# Nanobody design review: a DUF2288 domain-containing protein

A tryptophan on a helix was the most distinctive residue at this site on the target, a bacterial DUF2288 domain-containing protein. The site also included a strand rich in acidic side chains and an N-terminal helix with an aliphatic face.

Target sequence: MPDLRAELIANLDESEWEWLIPHVKRDAVILVTPKLNLLDVGIAIAGDKISEVQQWIDQQLLAKPSTVQLGEWNANPNKRFSTLIIQPYVLIQEIPTTSE

Starting nanobody: QVQLVESGGGLVQAGGSLRLSCAASGFDPDIFLMAWFRRAPGKEREFVAAIMLRAGSTYYADSVKGRFTISRDHAKNTVSLQMNSLRPEDTAVYYCAAMLPGPLKGGGPNEFAYWGQGTRVTVSA

This is the structural model for those sequences.
């Protein structure tokens, strides 16, 4: 029997910053710390695990991109991110440059 | 055209281990995720594990979490599945698959564009 994790695999993607800009403009982008598994976060949001998600926000493990980050990424629009779409949100994680 | 070839299947007793490998011949730079699926007799194909090739992040079906480990060899463009604590219900043909990017590039849903022919794993009681 498929589980929710397996169903959400198709929502994983790898995107360039340029492609994410429209979603920033609609205030839908959530930056996920490398300490968390992107799919675990997506499952919690999709499952309405309000307390768990709030705890991550309080610990700054989930956040909107900062103004400084936006400036840096706008200067390098080819920067790549792991992404997971959980409507209406787009969850993103930076890909470490040394993990190529 | 990318072709995926699995190896490492066989017969093993319950509680034992096997290591599957998936080798890619050819190159598609848009592939960002590789995964293992399996099909048991009389059942639909099911997701087992996945790895994002550049990010290194791994994902597992609940049924295999803690027992199976997916990993990659950057130099050889290969992905492996270490299967420990095997059970008879893990008996299946295991398939390697590769995913191409989708909706954030405006190309529609993500899909597994490349599939291997499968390798048979049999776990005896």
């Amino acid at each position: 029997m498929p589980d929710l994790r397996a169903e959400l695999i198709a929502n994983l993607d790898e995107s360039e910053w340029e492609w994410l800009i429209p979603h920033v403009k609609r205030d839908a982008v959530i930056l996920v710390t490398p300490k968390l598994n992107l799919l675990d976060v997506g499952i919690a949001i999709a499952g309405d695990k309000i307390s768990e998600v709030q705890q991550w926000i309080d610990q700054q493990l989930l956040a909107k991109p900062s103004t400084v980050q936006l400036g840096e990424w706008n200067a390098n629009p080819n920067k790549r991110f792991s992404t997971l779409i959980i409507q209406p949100y787009v969850l993103i994680q930076e890909i470490p440059t040394t993990s190529e | 055209q990318v072709q995926l070839v699995e190896s490492g299947g066989g017969l093993v007793q319950a509680g034992g281990s096997l290591r599957l490998s998936c080798a890619a011949s050819g190159f598609d730079p848009d592939i960002f995720l590789m995964a293992w699926f399996r099909r048991a007799p009389g059942k639909e194909r099911e997701f087992v594990a996945a790895i994002m090739l550049r990010a290194g992040s791994t994902y597992y079906a609940d049924s295999v979490k803690g027992r199976f480990t997916i990993s990659r060899d950057h130099a050889k463009n290969t992905v492996s599945l270490q299967m420990n604590s095997l059970r008879p219900e893990d008996t299946a043909v295991y398939y390697c698959a590769a995913m191409l990017p989708g909706p954030l590039k405006g190309g529609g849903p993500n899909e597994f564009a490349y599939w291997g022919q499968g390798t048979r794993v049999t776990v005896s009681a």

All structures and effects described here were computed, and none was confirmed by experiment. Numbering is sequential along each chain and follows no antibody scheme.

In the starting model, nanobody residues F47, Y59, M99 and F112 gathered around target I9. Binder F32 lay along target L12, D13 and E14, binder R54 formed a salt bridge with that same glutamate, and CDR3 reached target H23 and I85. Each design made one substitution in the nanobody and was compared with the baseline, the best design up to that point.

## CDR2 and CDR3 against the target's strands

A55->T, in CDR2, sharply lowered predicted affinity. The alanine had rested against target I95, and with threonine the complex could not be modelled reliably. A branched, polar side chain may have been a poor fit there, but no dependable structure was available to show it.

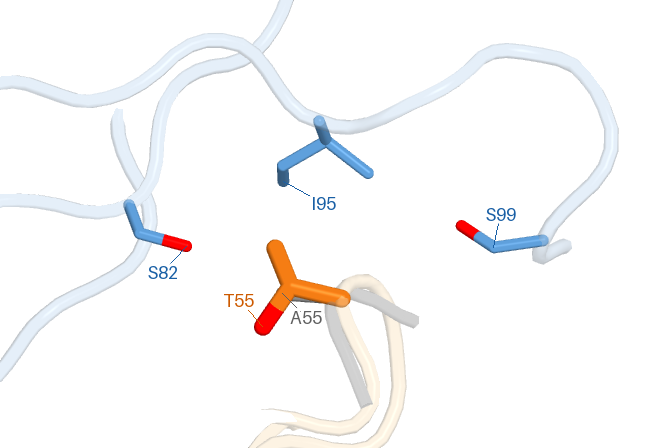
A55->T is shown near target S82, I95 and S99, with the variant laid onto the earlier pose, the old side chain gray, the new one orange and target residues blue. Each close-up shows one of several predicted models, with close polar atoms joined by dashes; the text counts only contacts that most of the models share.

With L104->S in CDR3, computed binding went far down. Leucine had contacted target S15, H23, T83 and I85, whereas the serine design had no trustworthy placement on the target. A small hydroxyl side chain probably could not replace the nonpolar surface that leucine had buried.

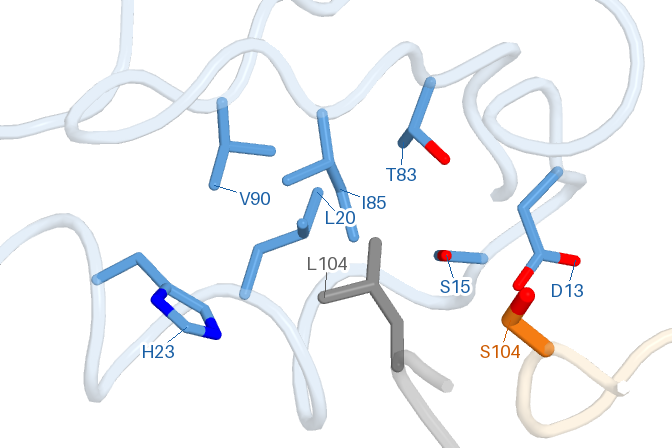
L104->S is overlaid on the earlier pose, among target residues including S15, H23, T83 and I85.

L104->F also produced a large fall in predicted affinity. Phenylalanine kept the position hydrophobic, yet leucine's fit against target H23 and I85 again gave way to an uncertain pose. Together with the serine result, this suggested that size and shape mattered as well as hydrophobicity.

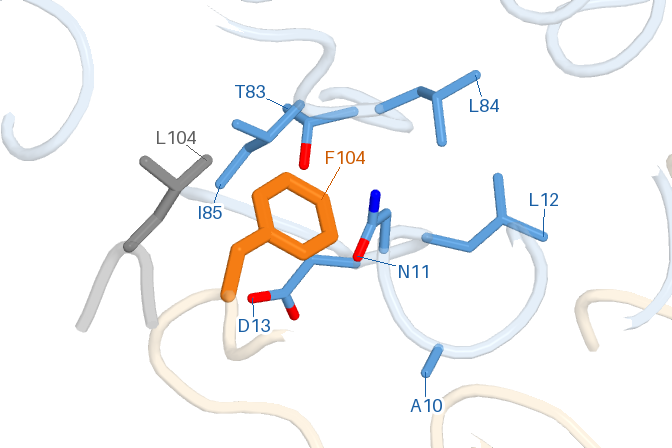
L104->F is overlaid on the earlier pose, near target residues including L12, D13, T83 and I85.

## Along the acidic strand

P101->R, in CDR3, raised predicted affinity and became the baseline. Proline had only grazed target D13 and E14. Arginine lay against target E14, E16 and W19, hydrogen-bonded to the E14 backbone and formed a salt bridge with E16. Its length and positive charge appeared to suit this acidic stretch well enough to offset the like charge of nearby target R80.

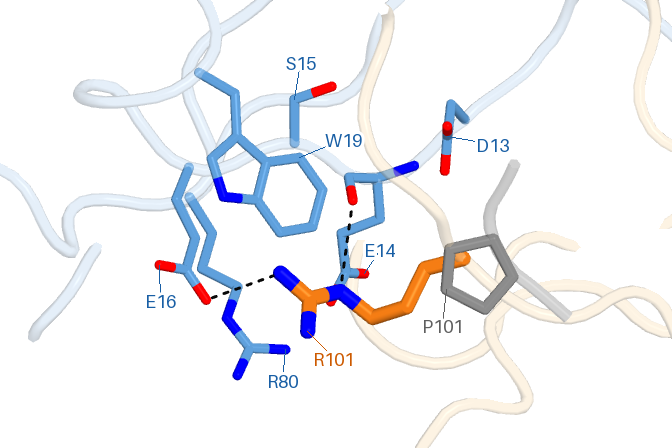
P101->R is shown with target D13, E14, S15, E16, W19 and R80.

Computed binding went down with R54->I in CDR2. Arginine had contacted target E14 and I95 and paired with the E14 charge, while isoleucine scarcely reached either residue. Binder R101 also lost its hydrogen bond to target E14 and its salt bridge with E16. Removing a positive charge near target R80 apparently did not compensate, nor did a new salt bridge between binder K65 and target D40.

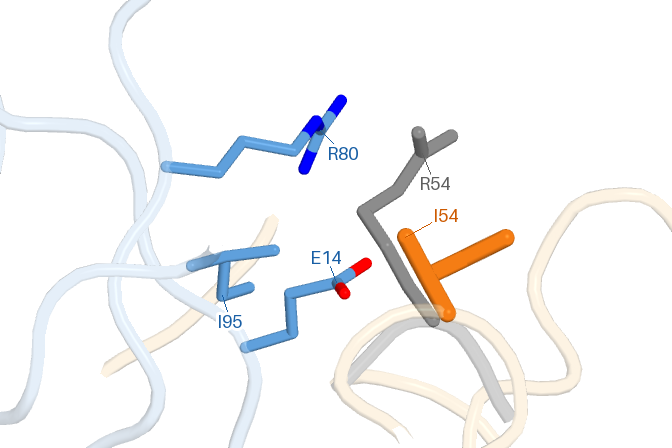
R54->I is shown beside target E14, R80 and I95.

In CDR1, L33->H caused a steep drop in predicted affinity. Leucine had made only marginal contact with target L12, and the histidine design yielded no reliable complex. So little contact did not explain so large an effect, although the leucine may have supported the binder's own loops.

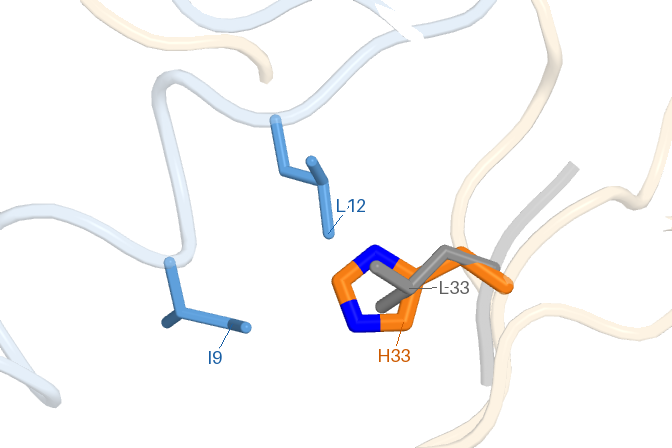
L33->H is shown with target I9 and L12.

R101->G brought computed binding down. Glycine just brushed target D13 and gave up the arginine's interactions with target E14, E16 and W19. The salt bridge from binder K65 to target D40 appeared here too, again without making up the difference. The result supported a direct contribution from the arginine side chain, beyond any benefit of removing proline.

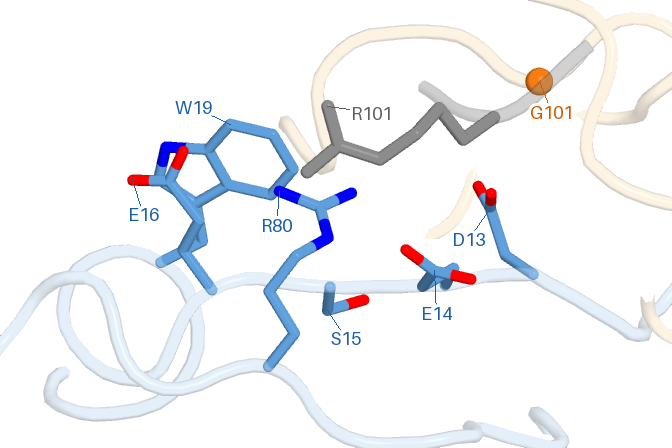
R101->G is shown against target residues D13 through E16, W19 and R80.

## The N-terminal helix

Predicted affinity rose with P109->I in CDR3, and the substitution joined R101 in the baseline. Proline had rested on target A10, but isoleucine made no consistent contact with the target. New contacts appeared elsewhere: binder M99 met target I9, the backbone of binder L104 hydrogen-bonded to target D13, and binder K105 lay against target W19. The benefit was probably indirect, with the loop settling differently once proline no longer constrained it.

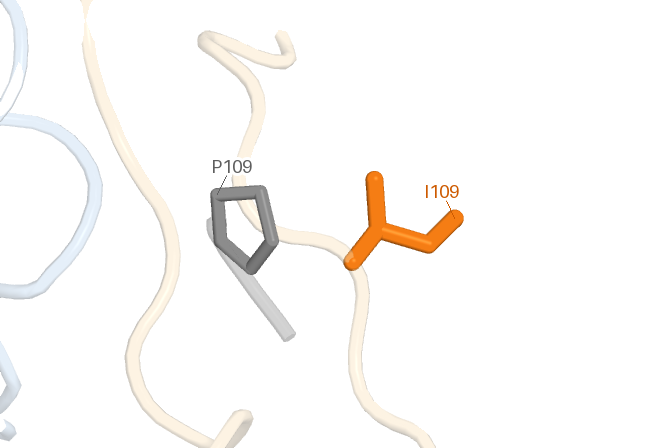
P109->I is shown with the old binder laid onto the new pose and no target residue close enough to draw.

Y59->L, in CDR2, lowered predicted affinity. Tyrosine had spanned target I9, L12, N37 and L39. Leucine kept I9 and L39 but exchanged the others for target R5 and I43 as the nanobody shifted. Despite some new contacts, binder F47, A55 and R101 lost their packing against target A6, I95 and E14, respectively. The aromatic ring seemed to help set the orientation of the whole binder.

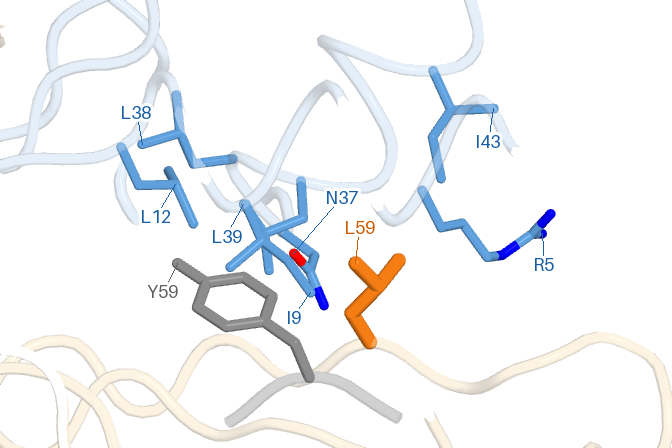
Y59->L is shown among target residues including R5, I9, L12, N37, L39 and I43.

## CDR3 around the target's tryptophan

P103->N left computed binding about where it was, and the baseline kept proline. In place of proline's packing against target D13, asparagine made a backbone hydrogen bond to that residue, bonded to the backbone of target E16 and touched target W19. Other contacts were traded: binder N110 gained a hydrogen bond to target D13, for example, while binder A55 and M99 left target I95 and I9. Gains and losses plausibly cancelled.

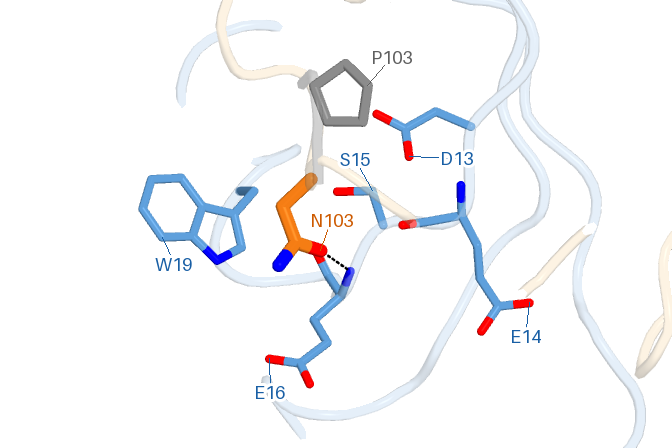
P103->N is shown with target D13 through E16 and W19, with the old binder laid onto the new pose.

After K105->L, predicted affinity fell. Lysine had contacted only target W19, whereas leucine also reached target L20, H23, I85 and V90. Meanwhile, binder R101 stopped packing against target E16, and binder N110 against target A10. Drawing this position into the hydrophobic patch may have disturbed the rest of the loop, at a cost greater than the added packing could repay.

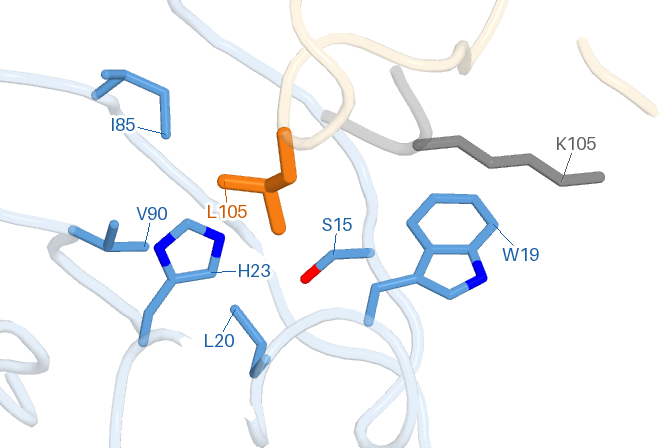
K105->L is shown near target W19, L20, H23, I85 and V90, with the old binder laid onto the new pose.

## From the N-terminal helix into the strand

A50->V, in CDR2, sent computed binding far down. Alanine had been at the limit of contact with target I9, and valine pressed directly against it. A few contacts formed elsewhere, but binder R101 lost its packing with target E14 and E16, and binder L104 lost its backbone hydrogen bond to target D13. The extra bulk probably altered how CDR3 sat on the acidic strand.

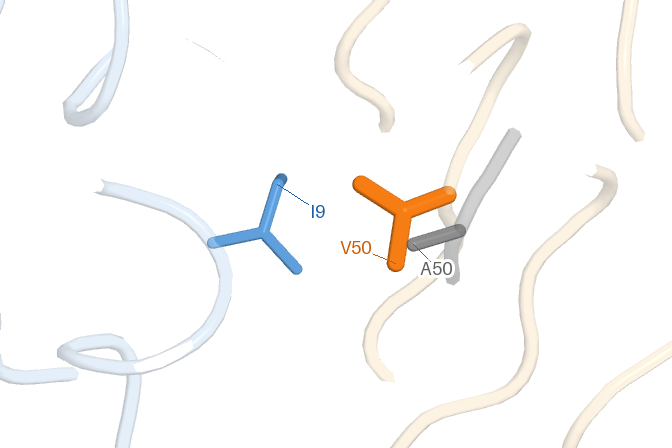
A50->V is shown next to target I9.

Computed binding went up with P103->R, which was carried forward alongside R101 and I109. Where proline had simply rested on target D13, arginine made a backbone hydrogen bond to it. It also hydrogen-bonded to target N11 and the A10 backbone and lay against target N11 and I85, while binder R54 gained packing with target R80 and I95. Asparagine had bonded to target D13 without a net benefit, so arginine's reach toward the helix was the likelier source of the gain.

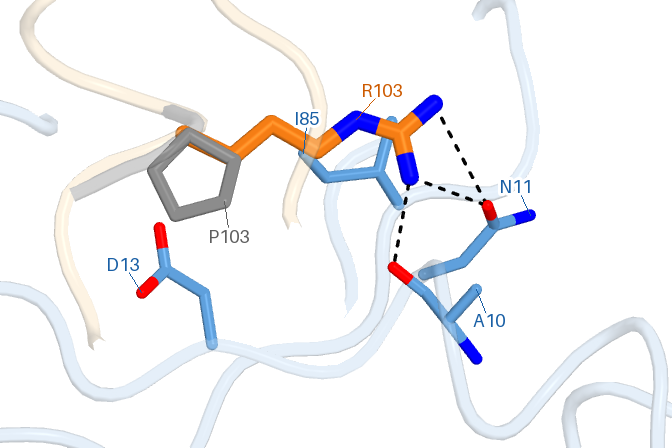
P103->R is shown with target A10, N11, D13 and I85.

## The hydrophobic patch and its rim

L104->Y reduced predicted affinity. In this baseline, leucine nestled among target W19, L20, H23, I85 and V90, with its backbone bonded to target D13. Tyrosine kept only a glancing contact with W19, and binder M52 came away from target L12. As with phenylalanine, a rigid ring appeared unable to occupy the space that suited leucine.

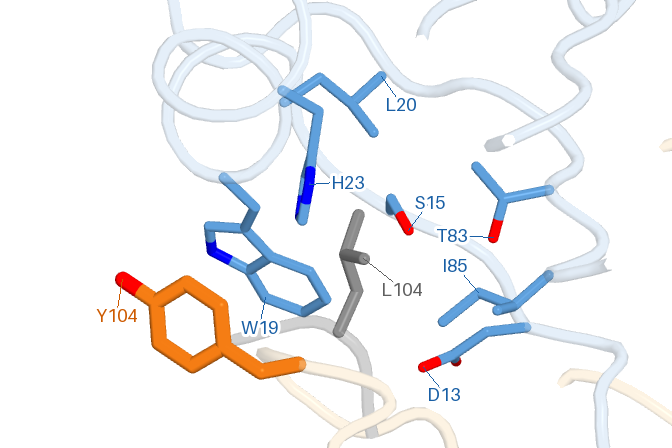
L104->Y is shown among target residues including D13, W19, L20, H23 and I85.

Predicted affinity fell with R101->S. Serine still touched target E14, but it lacked the hydrogen bond to that backbone, the salt bridge with target E16 and the contact with target W19. Binder R54 and L104 lost some packing as well. Like proline and glycine, serine presumably offered too little reach and no charge for this stretch.

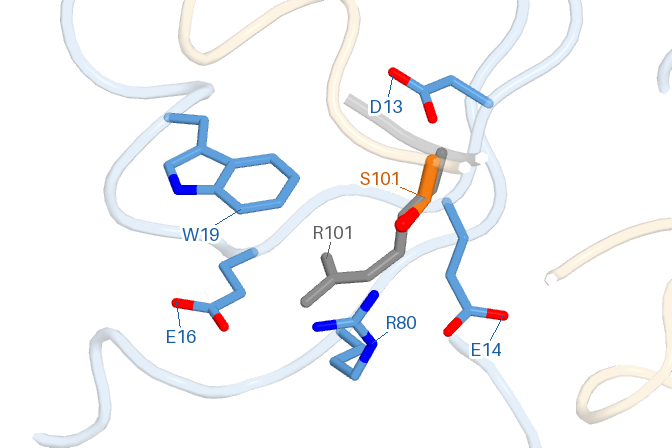
R101->S is shown beside target D13, E14, E16, W19 and R80.

K105->R made no appreciable difference to computed binding, so lysine stayed. Both side chains lay against target W19. Each carries a positive charge at the end of a long aliphatic stem, a combination that generally suits a tryptophan ring and may explain why they were interchangeable here while leucine was not.

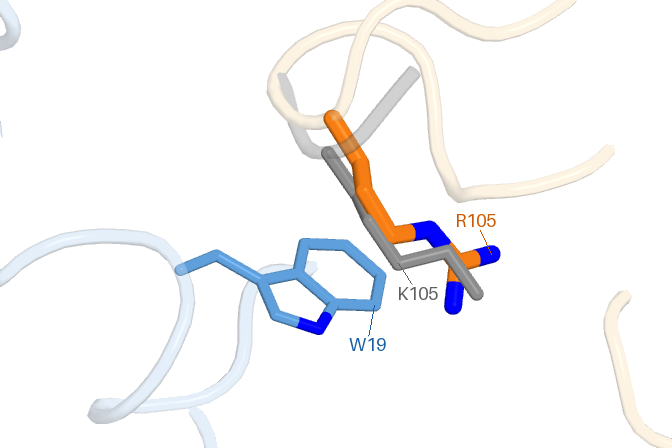
K105->R is shown against target W19.

## The interface as a whole

The best design combined P101->R, P103->R and P109->I, each replacing a proline in CDR3. Its predicted affinity was far above that of the starting nanobody, and its interface was modelled with confidence.

Final nanobody: QVQLVESGGGLVQAGGSLRLSCAASGFDPDIFLMAWFRRAPGKEREFVAAIMLRAGSTYYADSVKGRFTISRDHAKNTVSLQMNSLRPEDTAVYYCAAMLRGRLKGGGINEFAYWGQGTRVTVSA

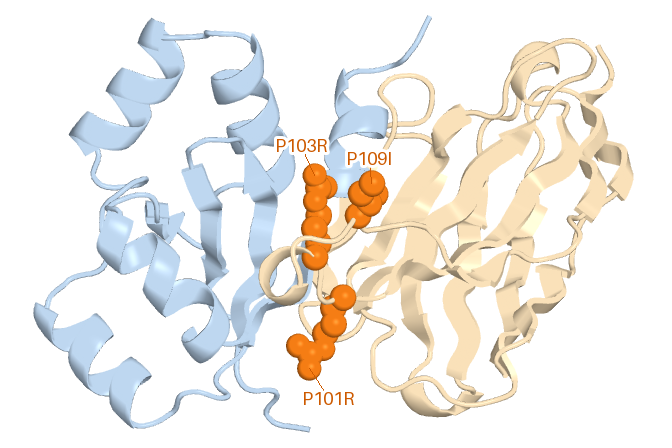
The whole final complex is shown with the target pale blue, the binder pale orange and the side chains that differ from the start as orange spheres.

The predictions favored a CDR3 that followed the target's acidic strand, with the backbone of binder residues 102 to 104 hydrogen-bonded to target D13. Arginine was preferred at binder position 101, reaching target E14, E16 and W19, and at position 103, reaching target A10 and N11. Binder position 104 did best with leucine in the hydrophobic patch, and position 105 accepted lysine or arginine against the tryptophan. At binder position 109, isoleucine was preferred to proline, probably through its effect on loop shape.

Outside CDR3, the predictions favored keeping binder R54 against target E14, the aromatic Y59 against target I9 and L39, leucine at binder position 33, and small alanines at 50 and 55. They argued against added bulk at those alanines, short side chains at 101, serine or aromatic rings at 104, and leucine at 105. Extra hydrophobic contact at one position was not favored when it came at the expense of CDR3's fit along the acidic strand.